Mutating a minibinder against a bacterial cupin

The target is a bacterial cupin type-2 domain-containing protein, possibly a single domain of it: MSDHHRDDQDDAWHRPLRHVRAADLSGDTGQTRGMTRREAVSERTVGSQRLWMGQTHVAPRTSSGDHHHGDSETAIHVLRGRPVFVFARDGEEVRLATEPGDYVFVPPFTPHREENPTDEEAVVVIARSSQEAIVVNLPGLT

The starting design is a helical minibinder of 78 residues: SEAEELLSEYFVEFDKQVQALLAAPDFTPKKVQKEGLKIMKKLKKEFHEASGGHEKLTAIFEREAKRYIPRFIKLKLQ

Here is the predicted structure of the unmutated complex.
């Protein structure tokens, strides 16, 4: 049966799917104060060229600085906790309070920050359009 | 790292100067494109020297600055 099929390795259309198990996510990502990131889908792990995906564990009472990610698009899915995402509109801060199951999209070059204002850990899944973790720190949102 | 902080400072300065071009009463897309690239080249050189010749971050600055200009021209015109 299998002997008269061509080997799928000779056909560029038949590359294997790559499976990253939750148990295999490394907890050994560089730690920013109160935020730990675990890589899942990336050039290093599965050979992706554009997509990067991982998750961030945000300690209680933790806030990032104001920043943007350059031309990268970022999508965020809230797995646990109630993180708040803050941006500026019409010169004022706008706070997006979230809960598990919510999604947030961060456009290119958009100033924002994330906060975990609660006493419980927050966990978010991050997807971004570049392999590089581009962070441009800003003096403020406005 | 120190070089990454410096990159942020240079990008903030780049953004400031290009936003001034976009806000000018004589704004045109061609003028912002031309003058924005001149600003980018000047700041790229200054960053490269100030960072001790950091090639990877210099390339990131150039790439991101080049993408910034047409995007904000488009947003201004909307």
């Amino acid at each position: 049966m299998s002997d008269h099929h061509r080997d799928d390795q000779d056909d560029a259309w038949h590359r294997p799917l790559r499976h990253v198990r939750a148990a295999d996510l490394s907890g050994d990502t560089g730690q920013t104060r109160g935020m730990t990131r675990r890589e899942a889908v990336s050039e290093r792990t599965v050979g992706s060229q554009r997509l990067w995906m991982g998750q961030t564990h945000v300690a209680p009472r933790t806030s990032s600085g104001d920043h943007h990610h350059g031309d990268s698009e970022t999508a965020i899915h809230v797995l646990r906790g109630r993180p708040v995402f803050v941006f500026a509109r019409d010169g004022e801060e706008v706070r997006l309070a979230t809960e598990p199951g919510d999604y947030v999209f961060v456009p290119p070059f958009t100033p924002h920050r994330e906060e975990n204002p609660t006493d419980e850990e927050a966990v978010v899944v991050i997807a971004r359009s570049s392999q590089e973790a581009i962070v441009v720190n800003l003096p403020g949102l406005t | 790292s120190e070089a990454e902080e410096l990159l942020s400072e240079y990008f903030v300065e780049f953004d400031k100067q290009v936003q001034a071009l976009l806000a000018a009463p004589d704004f045109t897309p061609k003028k912002v494109q031309k003058e924005g690239l001149k600003i980018m080249k000047k700041l790229k050189k200054e960053f490269h020297e100030a960072s001790g010749g950091h090639e990877k971050l210099t390339a990131i600055f150039e790439r991101e600055a080049k993408r910034y200009i047409p995007r904000f021209i488009k947003l201004k015109l909307q």

The site is made of target loops and mixes nonpolar surface with acidic side chains. From the binder's first helix, S8 lies against target V136 and N137 and hydrogen-bonds to the N137 backbone, F11 meets F109 and V136, and V12 rests on P139. From the third helix, R63 forms a salt bridge with target E132, E64 hydrogen-bonds to the backbone of target D71, and R67 and R71 pair with that aspartate's side chain. Binder Y68, R71 and F72 gather around target F109.

All structures here are predicted, and every verdict on binding comes from scoring their interfaces, with nothing measured. Mutations always name binder residues, and each round is made on the running best and compared with it.

The first round combines R67→W and R71→V, and the variant scores far below the starting design. Both arginines reached target D71, and R71 also lay across target P108 and F109. The variant has no reliable predicted placement, so its contacts cannot be read. The bulk of tryptophan or the short reach of valine could be responsible, but the two cannot be separated, and neither is kept.

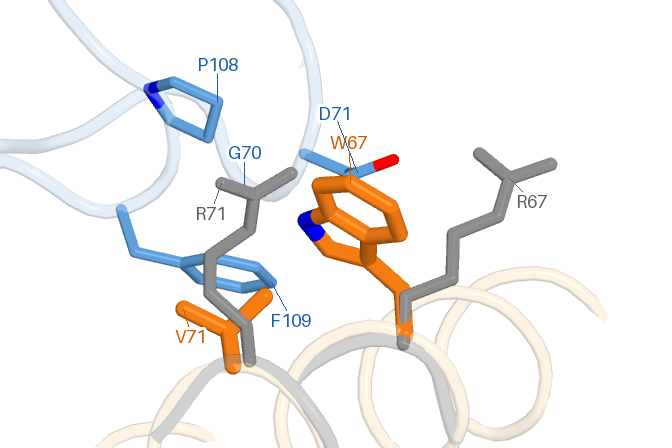
R67→W and R71→V laid onto the earlier design's pose near target D71, P108 and F109, with old side chains gray, new ones orange and target residues blue. Only one of the repeated predictions is pictured each time, with dashes for its possible hydrogen bonds; a bond that most other predictions lack is treated as absent in the text.

Round two pairs L7→F with R67→T and is expected to give a stronger binder. In the first helix, L7 had no consistent contact, and F7 only grazes target V136. In the third, T67 gives up the salt bridge to target D71 but still sits against that residue, so a positive charge is evidently dispensable here. The small contact changes do not reveal which mutation helps. Both enter the running best.

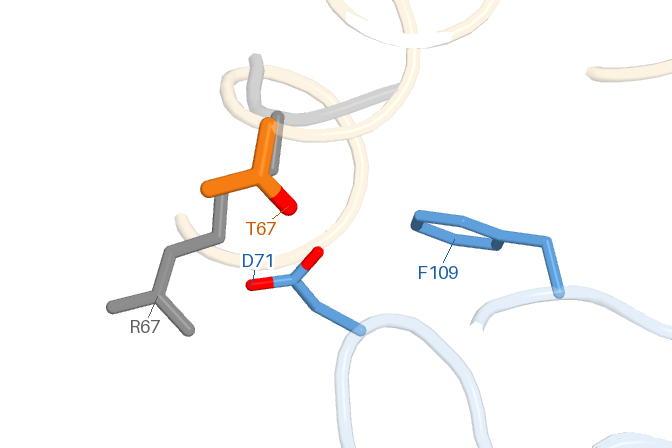
R67→T beside target D71 and F109.

With S8→F and F11→L, round three yields a far poorer predicted binder. S8 fitted against target V136 and N137 with a hydrogen bond to the backbone, while the F11 ring lay among target H68, F109 and V136. Phenylalanine lacks serine's hydroxyl and needs much more room, and leucine offers less surface than a ring. Either might explain why the model finds no convincing complex. The pair is dropped.

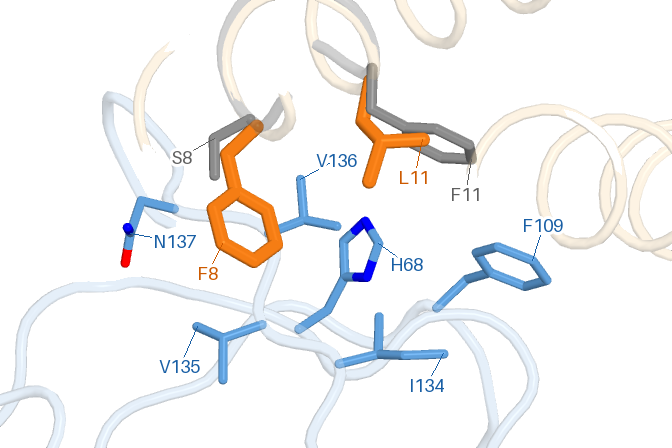
S8→F and F11→L laid onto the earlier design's pose near target H68, F109, V136 and N137.

E64→Q, in round four, scores about level with the running best. The glutamate hydrogen-bonded to the backbone of target D71 and touched I134, whereas the neutral glutamine settles against target G70 and F109. Nearby, binder R63 gains a salt bridge to target D71 as binder R71 loses its own, and T67 reaches F109. These exchanges seem to cancel, and E64 stays.

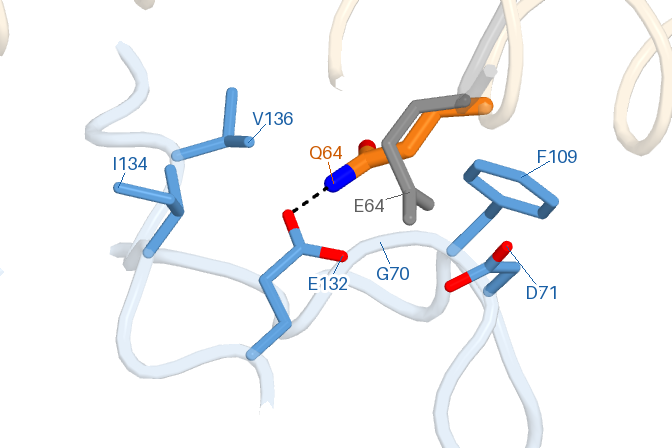
E64→Q among target G70, D71, F109 and I134.

Round five makes R63→H, which is expected to be a much weaker binder. The arginine reached from the third helix to target E132, but histidine, shorter and mostly uncharged, only brushes target D71. Binder K56 takes up a salt bridge with E132, S8 gains a hydrogen bond to the target V135 backbone, and E64 meets target G70. These apparently cannot replace the arginine's ion pair, and the mutation is discarded.

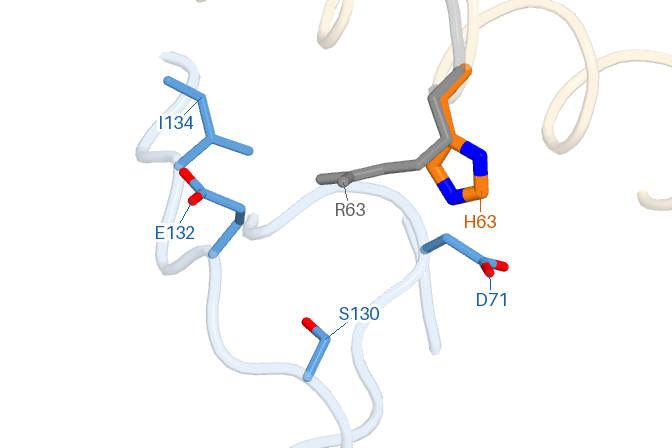
R63→H near target D71, E132 and I134.

In round six, Y68→F and F72→Y together score far below the running best. Both binder rings pressed against target F109, and the mutations merely remove a hydroxyl from one and add it to the other, yet no dependable binding arrangement emerges. The fit around F109 may be exacting, although the old contacts do not say which hydroxyl matters. Both original residues remain.

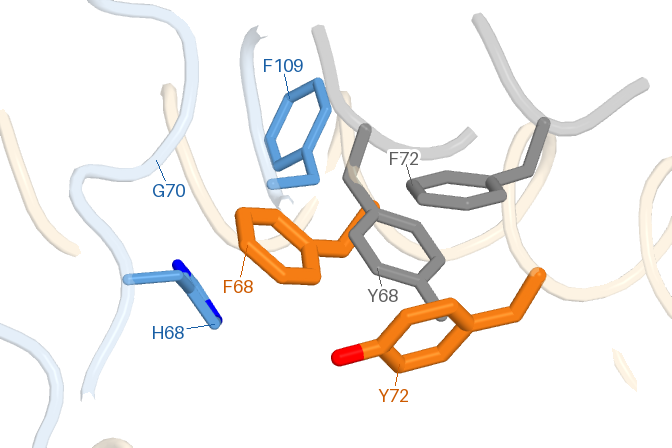
Y68→F and F72→Y near target H68, G70 and F109.

R63→V follows in round seven and makes a far poorer predicted binder. Valine has neither the length nor the charge to pair with target E132, and the model can no longer place the binder with confidence. As with histidine, loss of the salt bridge is the likely cause, so the arginine is retained.

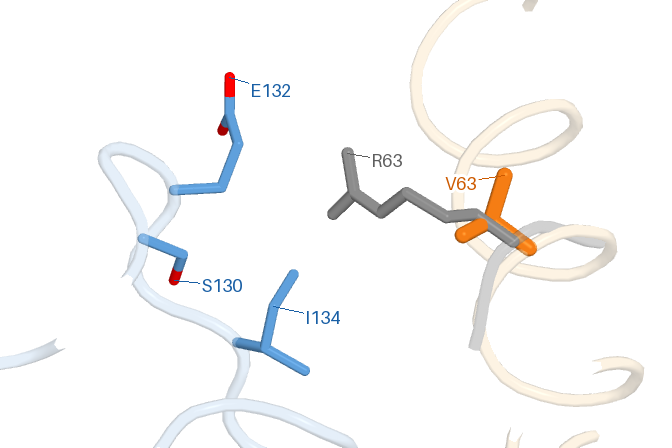
R63→V near target S130, E132 and I134.

Round eight tries R63→N, and it scores below the running best. Asparagine is polar but short and neutral, and the salt bridge to target E132 gives way to no lasting contact at all. Polarity alone seems insufficient. The drop is smaller than with histidine or valine, for reasons the contacts leave open, but this mutation too is set aside.

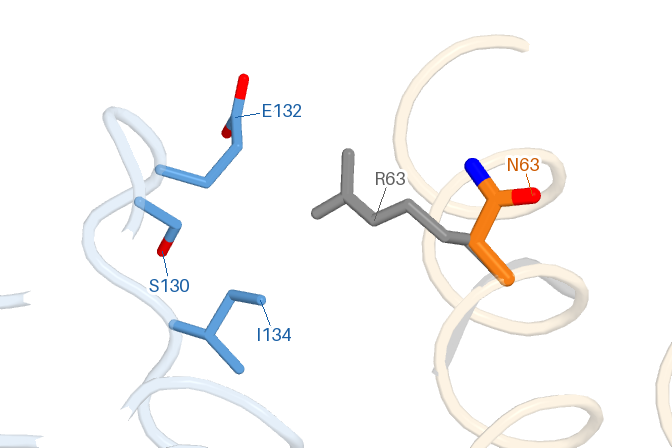
R63→N near target S130, E132 and I134.

The ninth round joins F11→R with F72→Y, and the result is expected to bind far more weakly. F11 sat among target H68, F109 and V136, a largely nonpolar setting that would poorly accommodate a charge. F72 lay against target F109, and its tyrosine replacement again appears in a variant with no trustworthy pose. Since each mutation comes with a partner, neither can be singled out. The running best is unchanged.

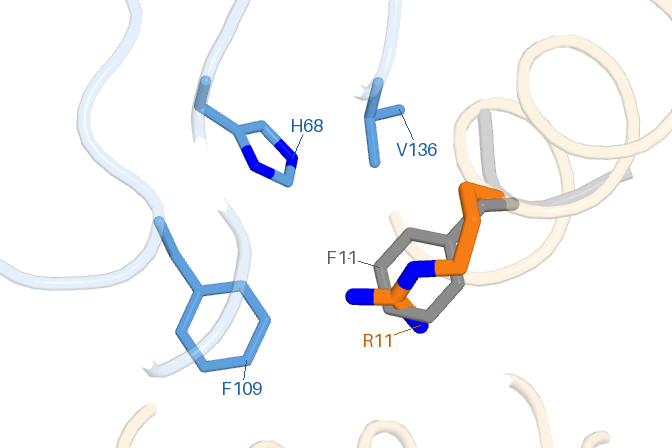
F11→R laid onto the earlier design's pose near target H68, F109 and V136.

E5→L and Y68→T, in round ten, score far below the running best. Binder E5 had no regular contact with the target, while Y68 rested on target F109. Threonine cannot supply a ring's broad face, which makes it the likelier reason that the predicted pose becomes uncertain, though the leucine is not cleared. Neither is carried forward.

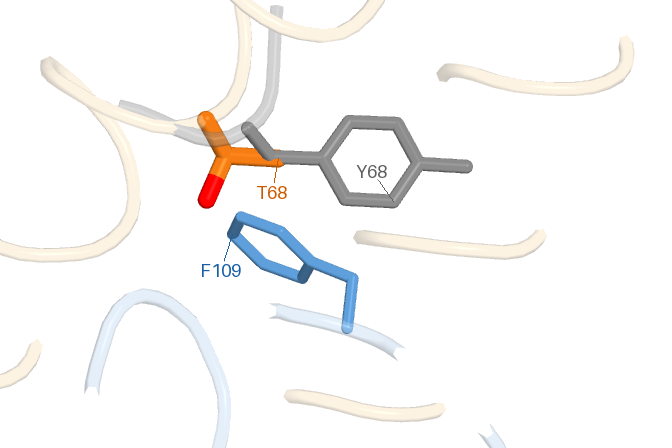
Y68→T beside target F109.

Round eleven makes E5→N alone, and predicted binding is essentially unchanged. Neither the glutamate nor the asparagine holds a contact with the target. Removing this charge from the first helix appears to matter little, as befits a side chain outside the interface, and E5 is left in place.

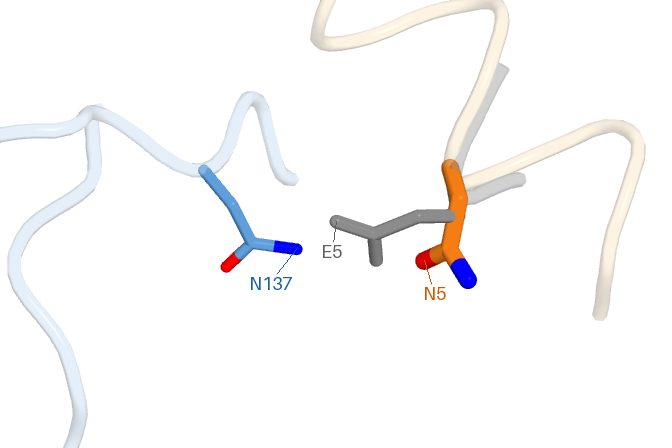
E5→N with target N137.

F11→L by itself, in round twelve, is a far poorer predicted binder. Once the ring against target H68, F109 and V136 is gone, the complex is no longer modelled with any certainty. Leucine is hydrophobic too, so the position probably needs the size and flat shape of phenylalanine. This mutation could account for the result of round three without any help from S8→F. F11 stays.

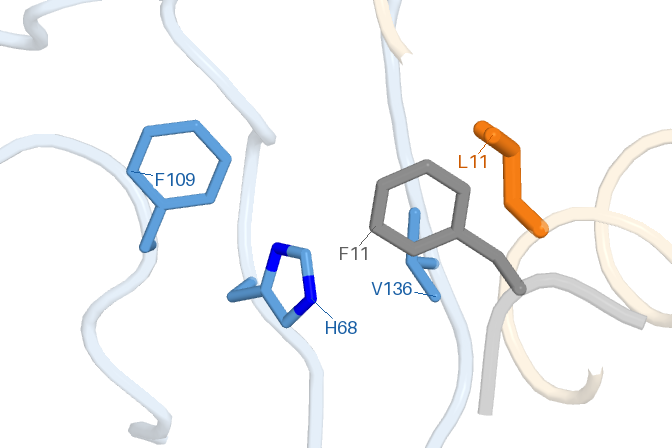
F11→L near target H68, F109 and V136.

In round thirteen, V12→L is expected to give a weaker binder. Both side chains rest on target P139 from the first helix, so the contacts do not explain the decline. The longer leucine may simply fit this spot less neatly, and valine is kept.

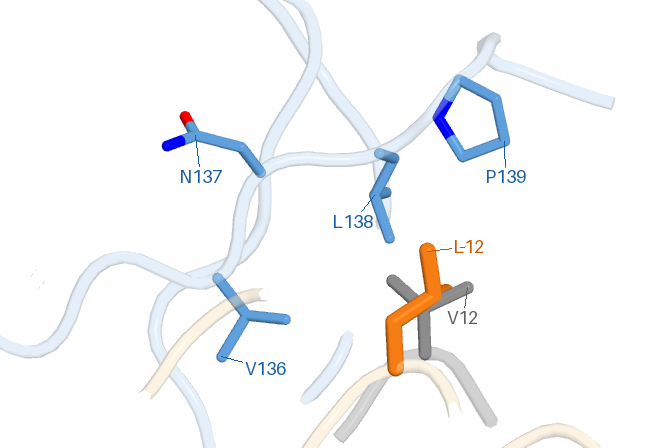
V12→L near target V136, L138 and P139.

Round fourteen brings D15→E, which scores above the running best. The aspartate, a helical turn beyond F11 and V12, made no persistent contact. Glutamate lies against target H68 and hydrogen-bonds to it. As the charge is the same, the gain most likely comes from the extra methylene, which lets the carboxylate reach the histidine. E15 joins the running best.

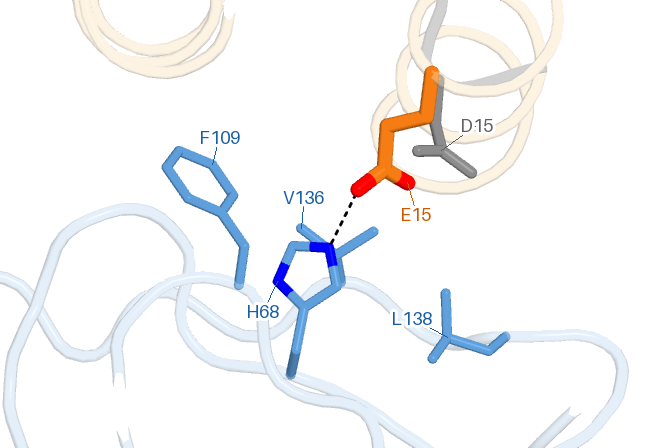
D15→E near target H68, F109 and L138.

R63→H returns in round fifteen, now alongside E15, and is again a far poorer predicted binder. The salt bridge from position 63 to target E132 disappears, the histidine just skims target D71, and binder K56 pairs with E132 instead. The added hydrogen bond on the first helix apparently does not lessen the dependence on R63, which is retained.

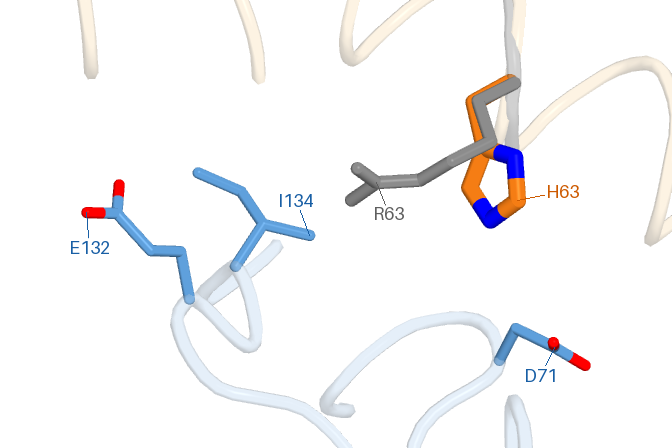
R63→H near target D71, E132 and I134.

Round sixteen introduces R63→F and E64→F, and the variant scores far below the running best. F63 leans on target D71, and F64 spreads over target G70, D71, F109 and I134. Elsewhere, binder F7 settles on target V136, S8 hydrogen-bonds to the V135 backbone, and T67 hydrogen-bonds to D71. Lost, however, are R63's salt bridge to target E132, E64's backbone hydrogen bond, and binder R71's salt bridge to target D71. Broader packing seems a poor trade for these polar links, though the mutations' separate shares are unknown. Both are dropped.

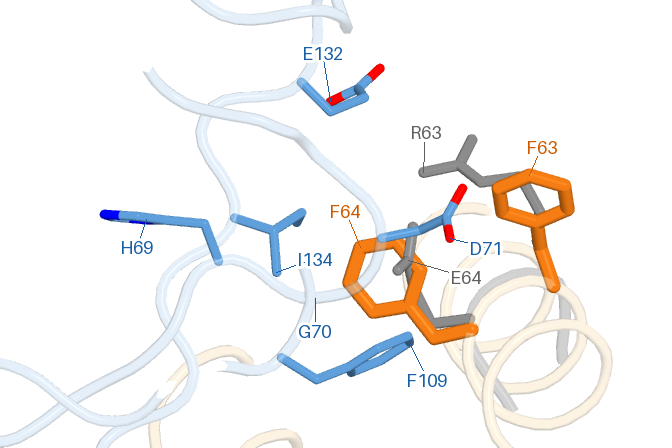
R63→F and E64→F among target G70, D71, F109, E132 and I134.

R71→Y, in round seventeen, is expected to be a stronger binder. The arginine paired with target D71 while lying across target P108 and F109. Tyrosine gives up the salt bridge and keeps the packing, and its rigid aromatic face plausibly suits a proline and a phenylalanine better than a flexible charged chain does. The mutation is kept. With the threonine at 67 also accepted, lost charge alone is an unlikely explanation for round one.

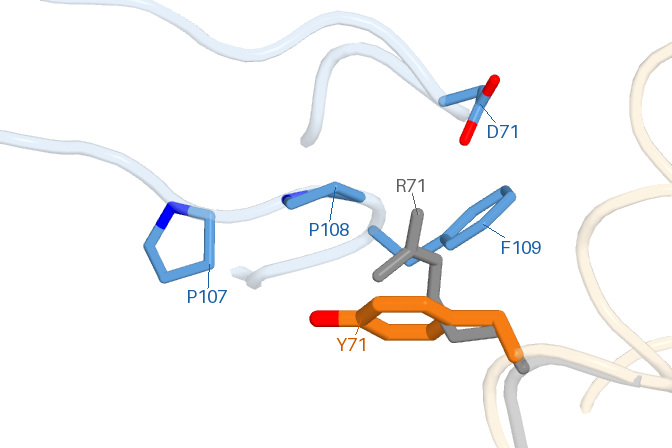
R71→Y near target D71, P108 and F109.

The best design overall carries L7→F, D15→E, R67→T and R71→Y, and scores far above the start with a confidently predicted interface: SEAEELFSEYFVEFEKQVQALLAAPDFTPKKVQKEGLKIMKKLKKEFHEASGGHEKLTAIFEREAKTYIPYFIKLKLQ

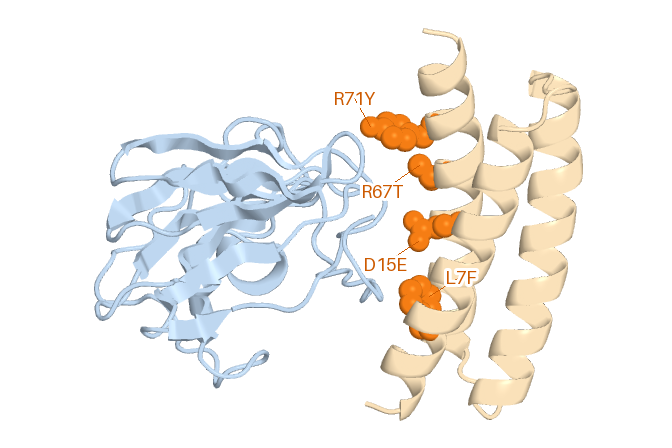
The final complex, with the target pale blue, the binder pale orange and side chains that differ from the start as orange spheres.

The predictions favor a binder that surrounds target F109 with aromatic side chains. Binder F11 has the clearest support, since even leucine there is expected to weaken binding greatly. Tyrosine is preferred to arginine at 71, against target P108 and F109. Binder Y68 and F72 are best left alone, although they were changed only in pairs. Along the target's V136 to P139 stretch, the favored design keeps a small hydrogen-bonding serine at 8 and a compact valine at 12.

Among polar contacts, the predictions favor a long, positive arginine at 63 for target E132 and a glutamate at 15 long enough to reach target H68. Target D71 needs no salt bridge, and is served by threonine at 67, adopted together with F7, and by a backbone hydrogen bond from E64, where glutamine scores about as well. The changes to avoid are shrinking or charging the rings around target F109, lengthening V12 to leucine, and trading R63 for a shorter or neutral side chain, even when new contacts appear elsewhere.